# Nanobody design against large ribosomal subunit protein uL5

Target, uL5 from Planctomycetota: MEKTTKPRLRKIYDEQVRSRLKNDFNLGNVMQIPRLKKITVNMGLGVEAKDKRHLAAHTDELSKITSQKPMLQHARKSAATFKLRQGDPVGLKVTLRGERMWYFLDKLVNVAIPRIRDFNGIKPGFDRRGNFTFGLTDQTIFPEVKIDKVTRQQGMDVCLTISGGSDDLSRAMLEGLGFPLKRKAQAKGKA

Starting nanobody, numbered sequentially along the chain: QVQLQESGGGLVQAGSSLRLACAATGSIDSIFVMGWYRQAPGKQRGMVAIIVYGGGTDYADSVKGRFTISRDNAKNTVYLQMNSLKPEDTATYYCHALVRLRDDESGKWYAYWGQGTQVTVSS

Folding the sequences together gives this model.
């Protein structure tokens, strides 16, 4: 199937970012160029997931934000302090791939993040394999969430799974896509 | 440091147009977003229009269809074209930018504001 229009950020990645990374990092093999594989969005609800009204409301919110039905997550261990039993609902998860992934990424960078109050940059959350995770504290930064219908403020974790195996490569890729990351602190003796 | 220099404000009649400009100068590594906020007396400063350097724009509902934000490809300058001005648009307009500095060790992004330019729309 031939498409005449790509998601905007995928076009930027294909036409600009890949070649820049290859040249800047002297990559000899196209398999070394980092690729965005998936985005996982996770709402950890904890004990609030037992409240069917809250669970339904946040399921609807996350479904609208991602254009995809969330999967219900269940506790694997009991946690007496929080009155959680094995098998209790605890959260919502969406895994985005393909075009939905690229459209969500574009919305995140160009619509949602600019709406964050007192924003001073995204703290890098790389896992030494080039994957990136960061948190959002307020779902209302997404325009799909109607403020007058919100019953609870609820954050989410966004995990970008990136092939390539290097935090520095993934950082450069994300900056090339417009992510407002805080700069890596300069270490004495970088030589 | 970064300075935001605004221009283009003034006194106009309702239905008229104005074009605001804001140039960002200084030790700039990267800009994430630039835009315009306004504050009328006795009110909180509110967003009017922003442009994200990745290509997104956003507008306050009260100005959609009348105001257009744009940027210069070669410069760190944004423009606000304000058409069909109303007396309710009377305010001090402030340029805003979120910028990462070239020489700052923290690597943070900082908000910078212009001094403000007055726009007064008479009936």
């Amino acid at each position: 199937m031939e498409k005449t229009t790509k998601p905007r950020l995928r076009k930027i990645y294909d036409e600009q970012v890949r070649s820049r990374l290859k040249n800047d990092f002297n990559l000899g093999n196209v398999m070394q160029i980092p690729r965005l594989k998936k985005i996982t969005v996770n709402m950890g609800l904890g004990v609030e997931a037992k409240d069917k009204r809250h669970l339904a409301a946040h399921t609807d919110e996350l479904s609208k934000i991602t254009s995809q039905k969330p999967m219900l997550q269940h506790a694997r261990k009991s946690a007496a302090t929080f009155k959680l039993r094995q098998g209790d609902p605890v959260g919502l998860k969406v895994t985005l791939r393909g075009e939905r992934m690229w459209y969500f990424l574009d919305k995140l960078v160009n619509v949602a993040i600019p709406r964050i109050r007192d924003f001073n940059g995204i703290k890098p959350g790389f896992d030494r394999r080039g994957n990136f995770t960061f948190g959002l504290t307020d779902q209302t930064i997404f325009p799909e969430v109607k403020i007058d219908k919100v019953t609870r403020q609820q954050g989410m974790d966004v995990c970008l799974t990136i092939s390539g195996g290097s935090d520095d490569l993934s950082r450069a890729m994300l900056e090339g896509l417009g992510f407002p990351l805080k700069r890596k602190a300069q270490a004495k003796g970088k030589a | 440091q970064v300075q935001l220099q605004e221009s283009g404000g003034g006194l106009v009649q309702a239905g008229s147009s104005l074009r605001l400009a804001c140039a960002a100068t200084g030790s700039i590594d990267s800009i994430f977003v630039m835009g315009w906020y306004r504050q009328a007396p006795g009110k909180q400063r509110g967003m009017v229009a922003i442009i994200v350097y990745g290509g997104g724009t956003d507008y306050a509902d009260s100005v959609k269809g009348r105001f257009t934000i744009s940027r210069d490809n070669a410069k760190n300058t944004v423009y606000l074209q304000m058409n069909s001005l109303k007396p309710e648009d009377t305010a001090t307009y402030y340029c805003h930018a979120l910028v990462r500095l070239r020489d700052d060790e923290s690597g943070k992004w900082y908000a910078y504001w212009g001094q403000g330019t007055q726009v007064t729309v008479s009936s």

All structures and binding effects described here were computed rather than measured.

## CDR3 at the target's Phe119

The first step, L98M, gave a poorer predicted binder than the starting design, which remained the baseline. The nanobody's Leu98 had rested against Phe119 in a target loop, and methionine did the same. Elsewhere, however, the nanobody's Trp109 stopped packing against the target's Leu181. The longer, more flexible side chain may have disturbed the fit of CDR3 despite being hydrophobic itself.

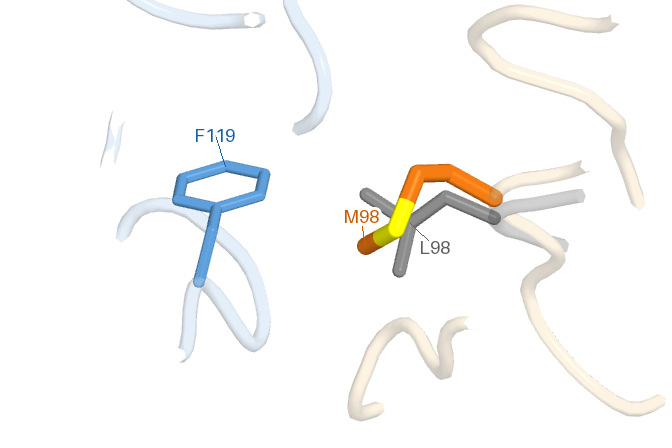
L98M beside the target's Phe119, with the old side chain in gray, the new one in orange and target residues in blue. Dashes in these pictures mark polar contacts in a single prediction; a bond that most other predictions lack is treated as absent in the text.

## CDR1 and CDR2 around the target's Asn110 and Pro114

With V52P in CDR2, the nanobody was predicted to bind worse, and the replacement was dropped. Val52 had packed against Asn110 and Pro114 in a helical part of the target. Proline kept only the Asn110 contact, while the backbone of the nanobody's Gly54 gained a hydrogen bond to the target's Arg8. Proline restricts the backbone and offers no polar side-chain group, so it may have had little to offset the lost packing.

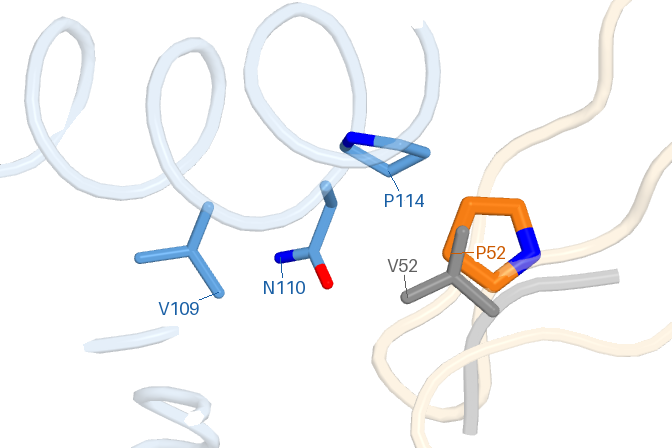
V52P with the target's Val109, Asn110 and Pro114.

At the same position, V52T gave a better predicted binder and became the baseline. Like proline, threonine gave up the target's Pro114 and brought the bond between Gly54 and the target's Arg8, so neither change explained the opposite outcomes. The difference was that Thr52 hydrogen-bonded to the target's Asn110 as well as packing against it. Threonine has nearly the shape of valine, with a hydroxyl in place of a methyl, which probably suited the asparagine's polar amide.

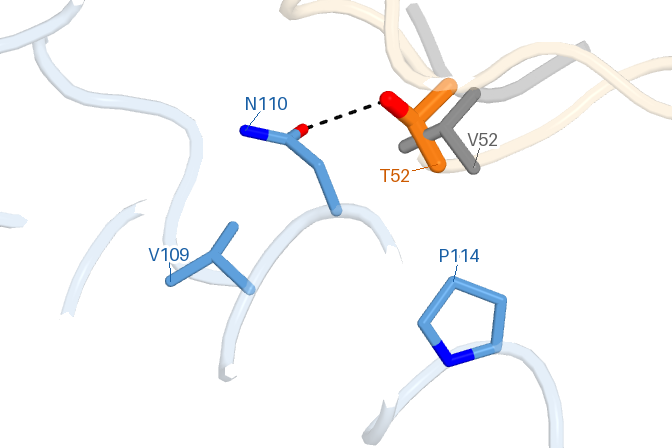
V52T shown against target residues Val109, Asn110 and Pro114.

The predicted effect of F32S + I50D + T52S was strongly negative, and the baseline was kept. The variant could not be placed reliably on the target. In the baseline, Phe32 of CDR1 had covered a hydrophobic patch formed by the target's Val109, Ile113, Pro114 and Pro180. In CDR2, Ile50 had grazed the target's Pro114, and Thr52 had bonded to Asn110. The replacements removed an aromatic ring, put a charge near a nonpolar surface and trimmed a methyl from position 52. Any of these could have contributed.

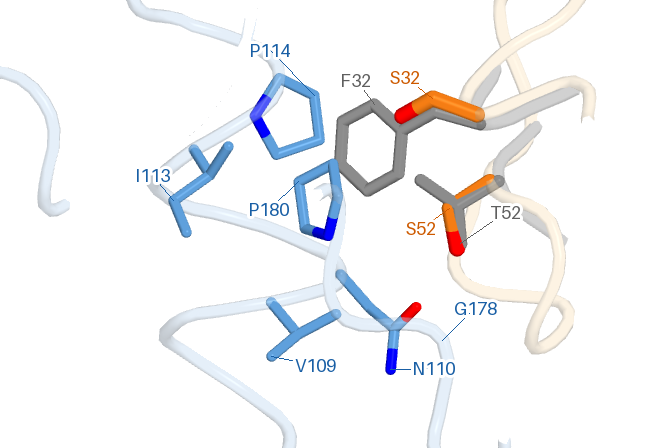
F32S and T52S laid onto the earlier design's pose, with the target's Val109, Asn110, Ile113, Pro114 and Pro180.

T52A + K108Q also gave a much poorer predicted binder and was discarded. Ala52 still touched the target's Asn110 but had no hydroxyl to bond with it. In CDR3, Lys108 had lain against the target's Lys182, whereas glutamine only brushed that residue and Asn120. The nanobody's Val33 gained contact with the target's Pro114, evidently without making up the loss. The result was consistent with a useful hydroxyl at position 52, although the two replacements were not separated.

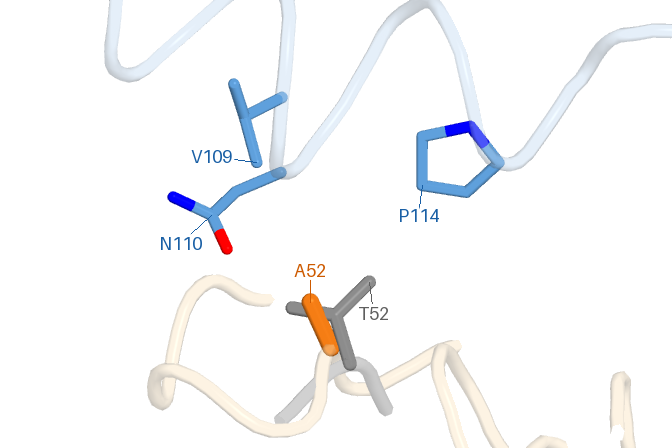
T52A next to the target's Val109, Asn110 and Pro114.

## CDR3 along the target's Glu175 to Arg183

The next step, R100Q + G107Y, was predicted to bind far worse and was not kept. No dependable model of the complex emerged. The nanobody's Arg100 had formed a salt bridge with the target's Glu175, hydrogen-bonded to the backbone of Leu181, and packed against Arg183 despite their like charges. The nanobody's Gly107 had made a main-chain hydrogen bond with the backbone of that same Arg183. Glutamine could not supply a salt bridge, and tyrosine may have been too bulky for the glycine's place in the loop.

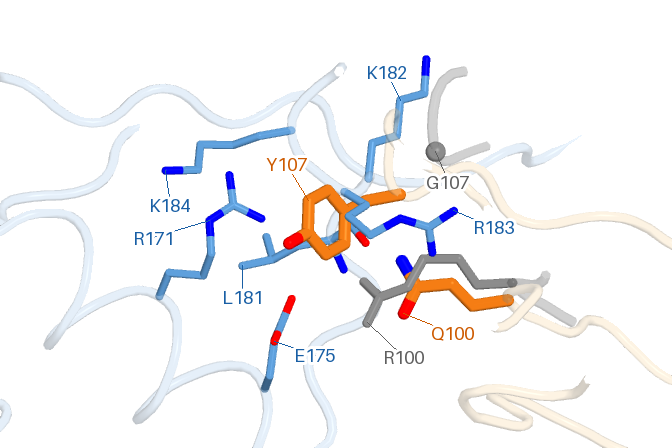
R100Q and G107Y laid onto the earlier design's pose, near the target's Glu175, Leu181, Lys182 and Arg183.

On its own, R100Y had a large negative predicted effect, again leaving the binding position uncertain and the baseline unchanged. Tyrosine is large and can donate a hydrogen bond, but it lacks arginine's charge and flexible reach. Pairing with the target's Glu175 while also reaching the Leu181 backbone seemed to matter more than relieving any repulsion from Arg183.

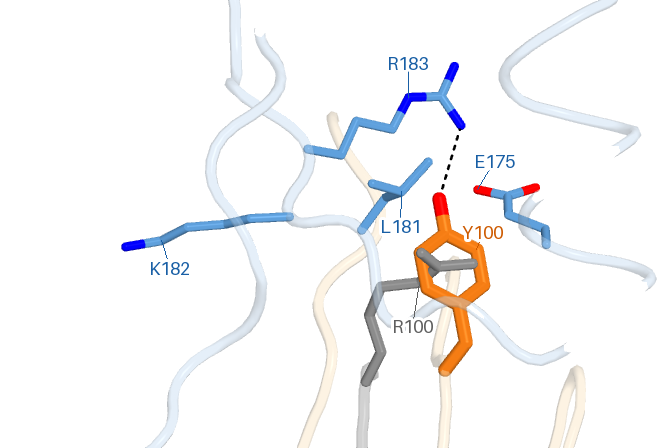
R100Y among the target's Glu175, Leu181, Lys182 and Arg183.

## CDR1 at the target's hydrophobic patch

The single replacement F32N produced a far poorer predicted binder and was set aside. Phenylalanine had spanned the target's Val109, Ile113, Pro114 and Pro180, whereas the asparagine variant had no reliably modelled position on the target. A small polar amide probably could neither cover these nonpolar side chains nor find hydrogen-bond partners among them.

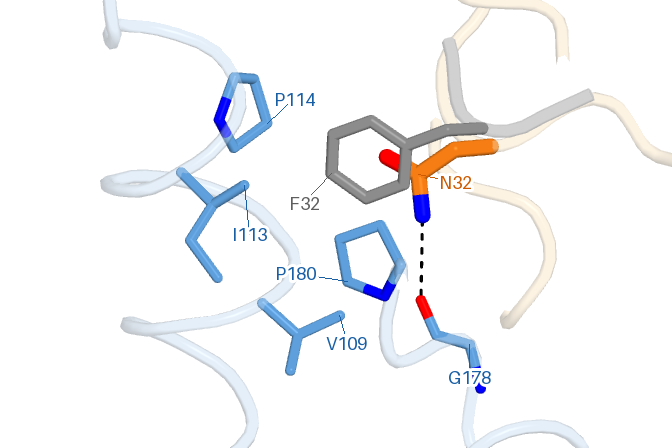
F32N facing the target's Val109, Ile113, Pro114 and Pro180.

F32L + L101V was likewise predicted to bind much worse, with no trustworthy arrangement of the complex, so the baseline stood. Leucine kept position 32 hydrophobic but lacked the broad, flat ring. In CDR3, Leu101 had bonded to the target's Arg183 through its backbone, which valine's branching close to the main chain might have shifted. The step suggested that hydrophobicity alone was insufficient at position 32, but L101V could also have been responsible.

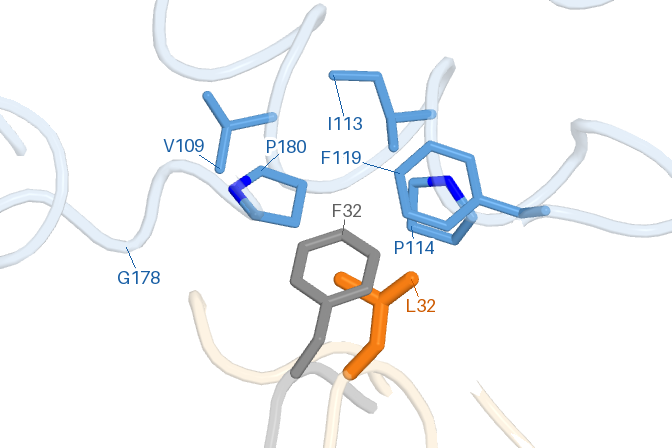
F32L with the target's Val109, Ile113, Pro114, Phe119 and Pro180.

## Across CDR2 and CDR3

For Y53R + G54V + W109Y, the predicted effect was positive, and all three replacements entered the baseline. In CDR2, Tyr53 had only skimmed the target's Gly178, whereas arginine formed a salt bridge with Glu175 and a hydrogen bond to its backbone. Position 54 lost its backbone bond to the target's Arg8, but the new valine packed against Leu9 and Ile12, nonpolar helix residues well matched to its side chain.

In CDR3, Tyr109 kept tryptophan's main-chain bond to the target's Asn120 and its packing on Asn120, Gly121 and Pro180. It gave up the packing on Leu181 and the hydrogen bonds to the Pro180 and Leu181 backbone. Meanwhile, the nanobody's Phe32 took over from Leu98 in contacting the target's Phe119. This step alone could not show which replacement supplied the gain.

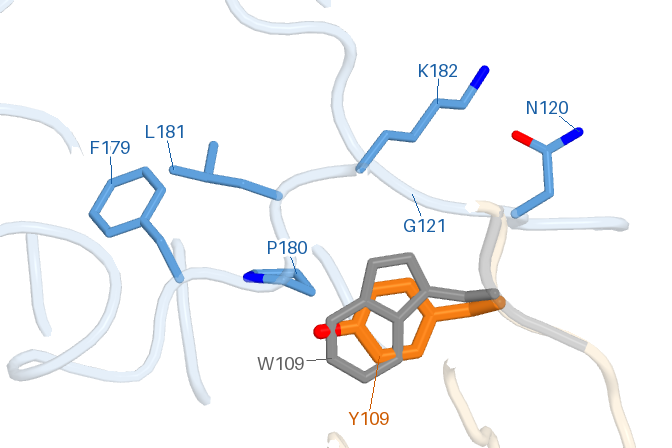
W109Y beside the target's Asn120, Gly121, Pro180 and Leu181.

T52Q + G55H + R100V gave a much poorer predicted binder and was not carried forward. Its placement on the target was too uncertain to read new contacts. The replacements altered the threonine that had bonded to the target's Asn110, the glycine whose backbone had bonded to Arg8, and the arginine paired with Glu175. Given the result for R100Y, losing that arginine might have been enough, so little could be concluded about the other two.

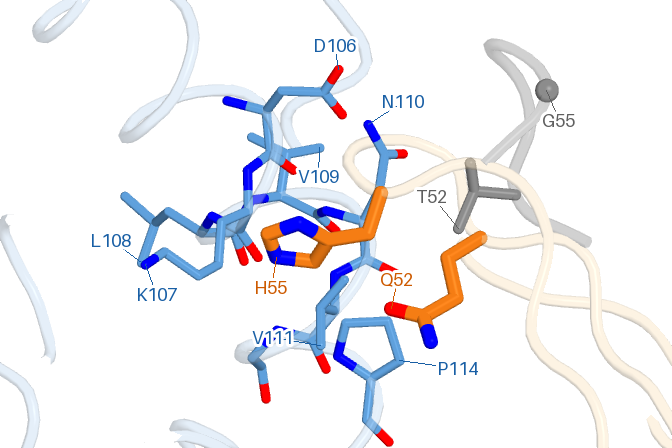
T52Q and G55H laid onto the earlier design's pose, with target residues including Val109, Asn110, Val111 and Pro114.

## Around the target's Pro114 and Pro180

V33L in CDR1 left predicted binding about the same, and the baseline kept its valine. Val33 had made no consistent contact with the target, while the longer leucine reached Pro114. The nanobody's Phe32 already lay against that proline, so further contact may have added little.

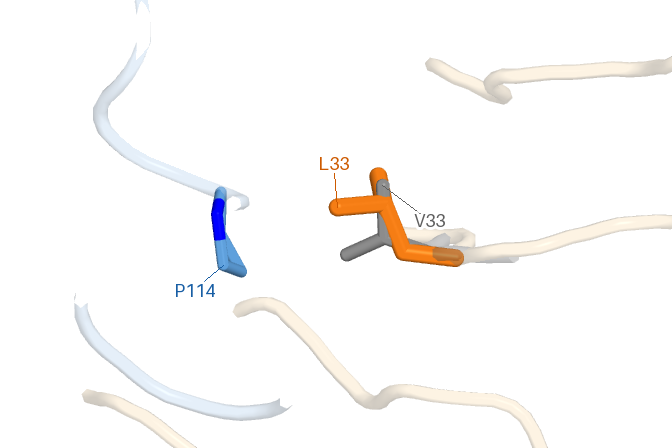
V33L near the target's Pro114.

The Y109I variant was predicted to bind worse, and tyrosine was retained. Isoleucine preserved the main-chain bond to the target's Asn120 and the packing on Asn120, Gly121 and Pro180, so the local contacts did not explain the result. Farther away, the nanobody's Phe32 lost the target's Val109, Ile113 and Pro114 and gained Phe179, while the nanobody's Val33 and Ile50 moved against Pro114. An aromatic ring at position 109, whether tryptophan or tyrosine, may have helped keep Phe32 seated on its patch.

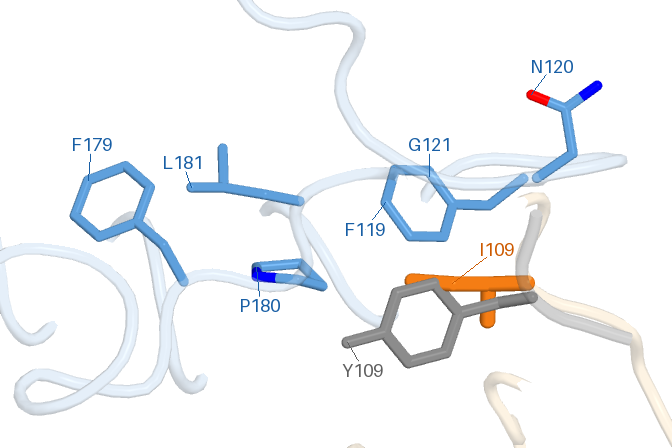
Y109I with the target's Phe119, Asn120, Gly121 and Pro180.

## CDR2 between the target's helical segments

R53Q made little difference to predicted binding, so arginine stayed in the baseline. Glutamine lost both the salt bridge and the backbone hydrogen bond to the target's Glu175, and made only glancing contact with Gly178. Those interactions therefore seemed to contribute little, perhaps because the nanobody's Arg100 already paired with the same glutamate. This also made Arg53's charge an unlikely source of the earlier gain from Y53R + G54V + W109Y.

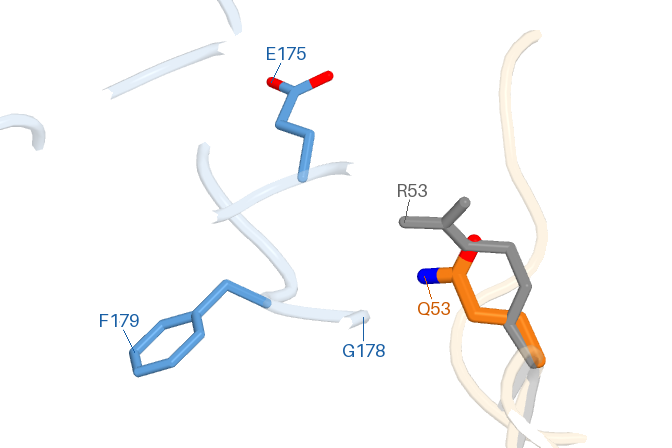
R53Q alongside the target's Glu175, Gly178 and Phe179.

G55D + D58Q yielded a better predicted binder, and both replacements were adopted. Gly55 had hydrogen-bonded to the target's Arg8 through its backbone, whereas aspartate only brushed that residue and formed no salt bridge. Asp58 had lacked a stable target contact, but glutamine hydrogen-bonded to the backbone of Asn110 and Val111 and packed against Val111. Its longer, neutral side chain can donate hydrogen bonds to backbone carbonyls, which a charged aspartate cannot.

The nanobody's Val54 also gained a backbone bond to the target's Arg8 and contact with Gly178 while losing Ile12, and Phe32 lost contact with the target's Val109. The new Gln58 contacts offered a plausible explanation for the gain, but neither replacement was tried alone.

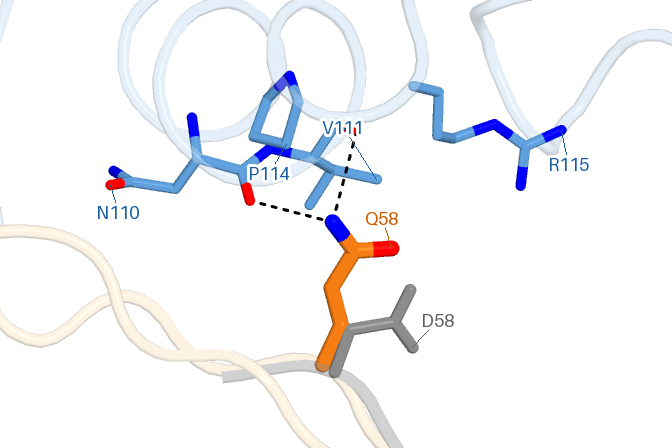
D58Q with the target's Asn110, Val111, Pro114 and Arg115.

## The whole interface

The best design overall carried V52T + Y53R + G54V + G55D + D58Q + W109Y. It was predicted to bind far better than the starting nanobody, and its interface was modelled with confidence.

Final nanobody: QVQLQESGGGLVQAGSSLRLACAATGSIDSIFVMGWYRQAPGKQRGMVAIITRVDGTQYADSVKGRFTISRDNAKNTVYLQMNSLKPEDTATYYCHALVRLRDDESGKYYAYWGQGTQVTVSS

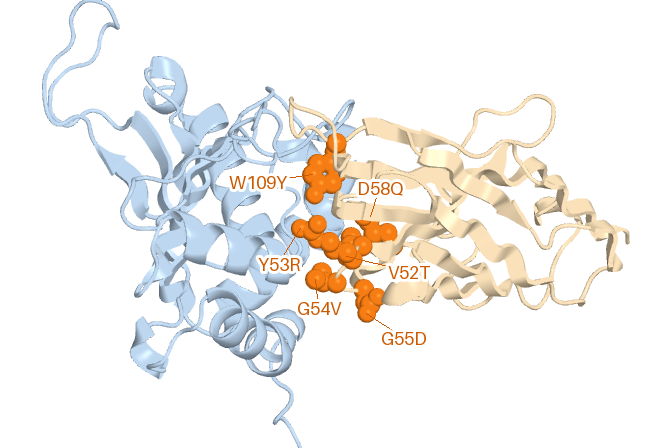
The final complex, with the target in pale blue, the nanobody in pale orange and side chains that differ from the start as orange spheres.

Against this target, the predictions favored phenylalanine at nanobody position 32, covering the target's Ile113, Pro114, Phe119 and Pro180, and arginine at position 100, linking the target's Glu175 and Leu181 backbone. Every variant that replaced either was a much poorer predicted binder. They also favored threonine at position 52, a small branched side chain able to bond to the target's Asn110, and an aromatic ring at position 109 against the target's Asn120, Gly121 and Pro180.

Valine at position 54, by the target's Leu9, and glutamine at position 58, by its Asn110 and Val111, were favored only as parts of combined steps. The target's Arg183 stayed engaged by a salt bridge from the nanobody's Asp29 and by the backbone of Leu101, Asp104 and Gly107, though none of these was tested alone. Nanobody positions 33 and 53 tolerated the alternatives tried.

The predictions argued against a small polar residue at position 32, an uncharged one at 100, proline at 52, methionine at 98 and isoleucine at 109. Added contacts did not by themselves ensure better predicted binding, particularly where another nanobody side chain already engaged the same target residue.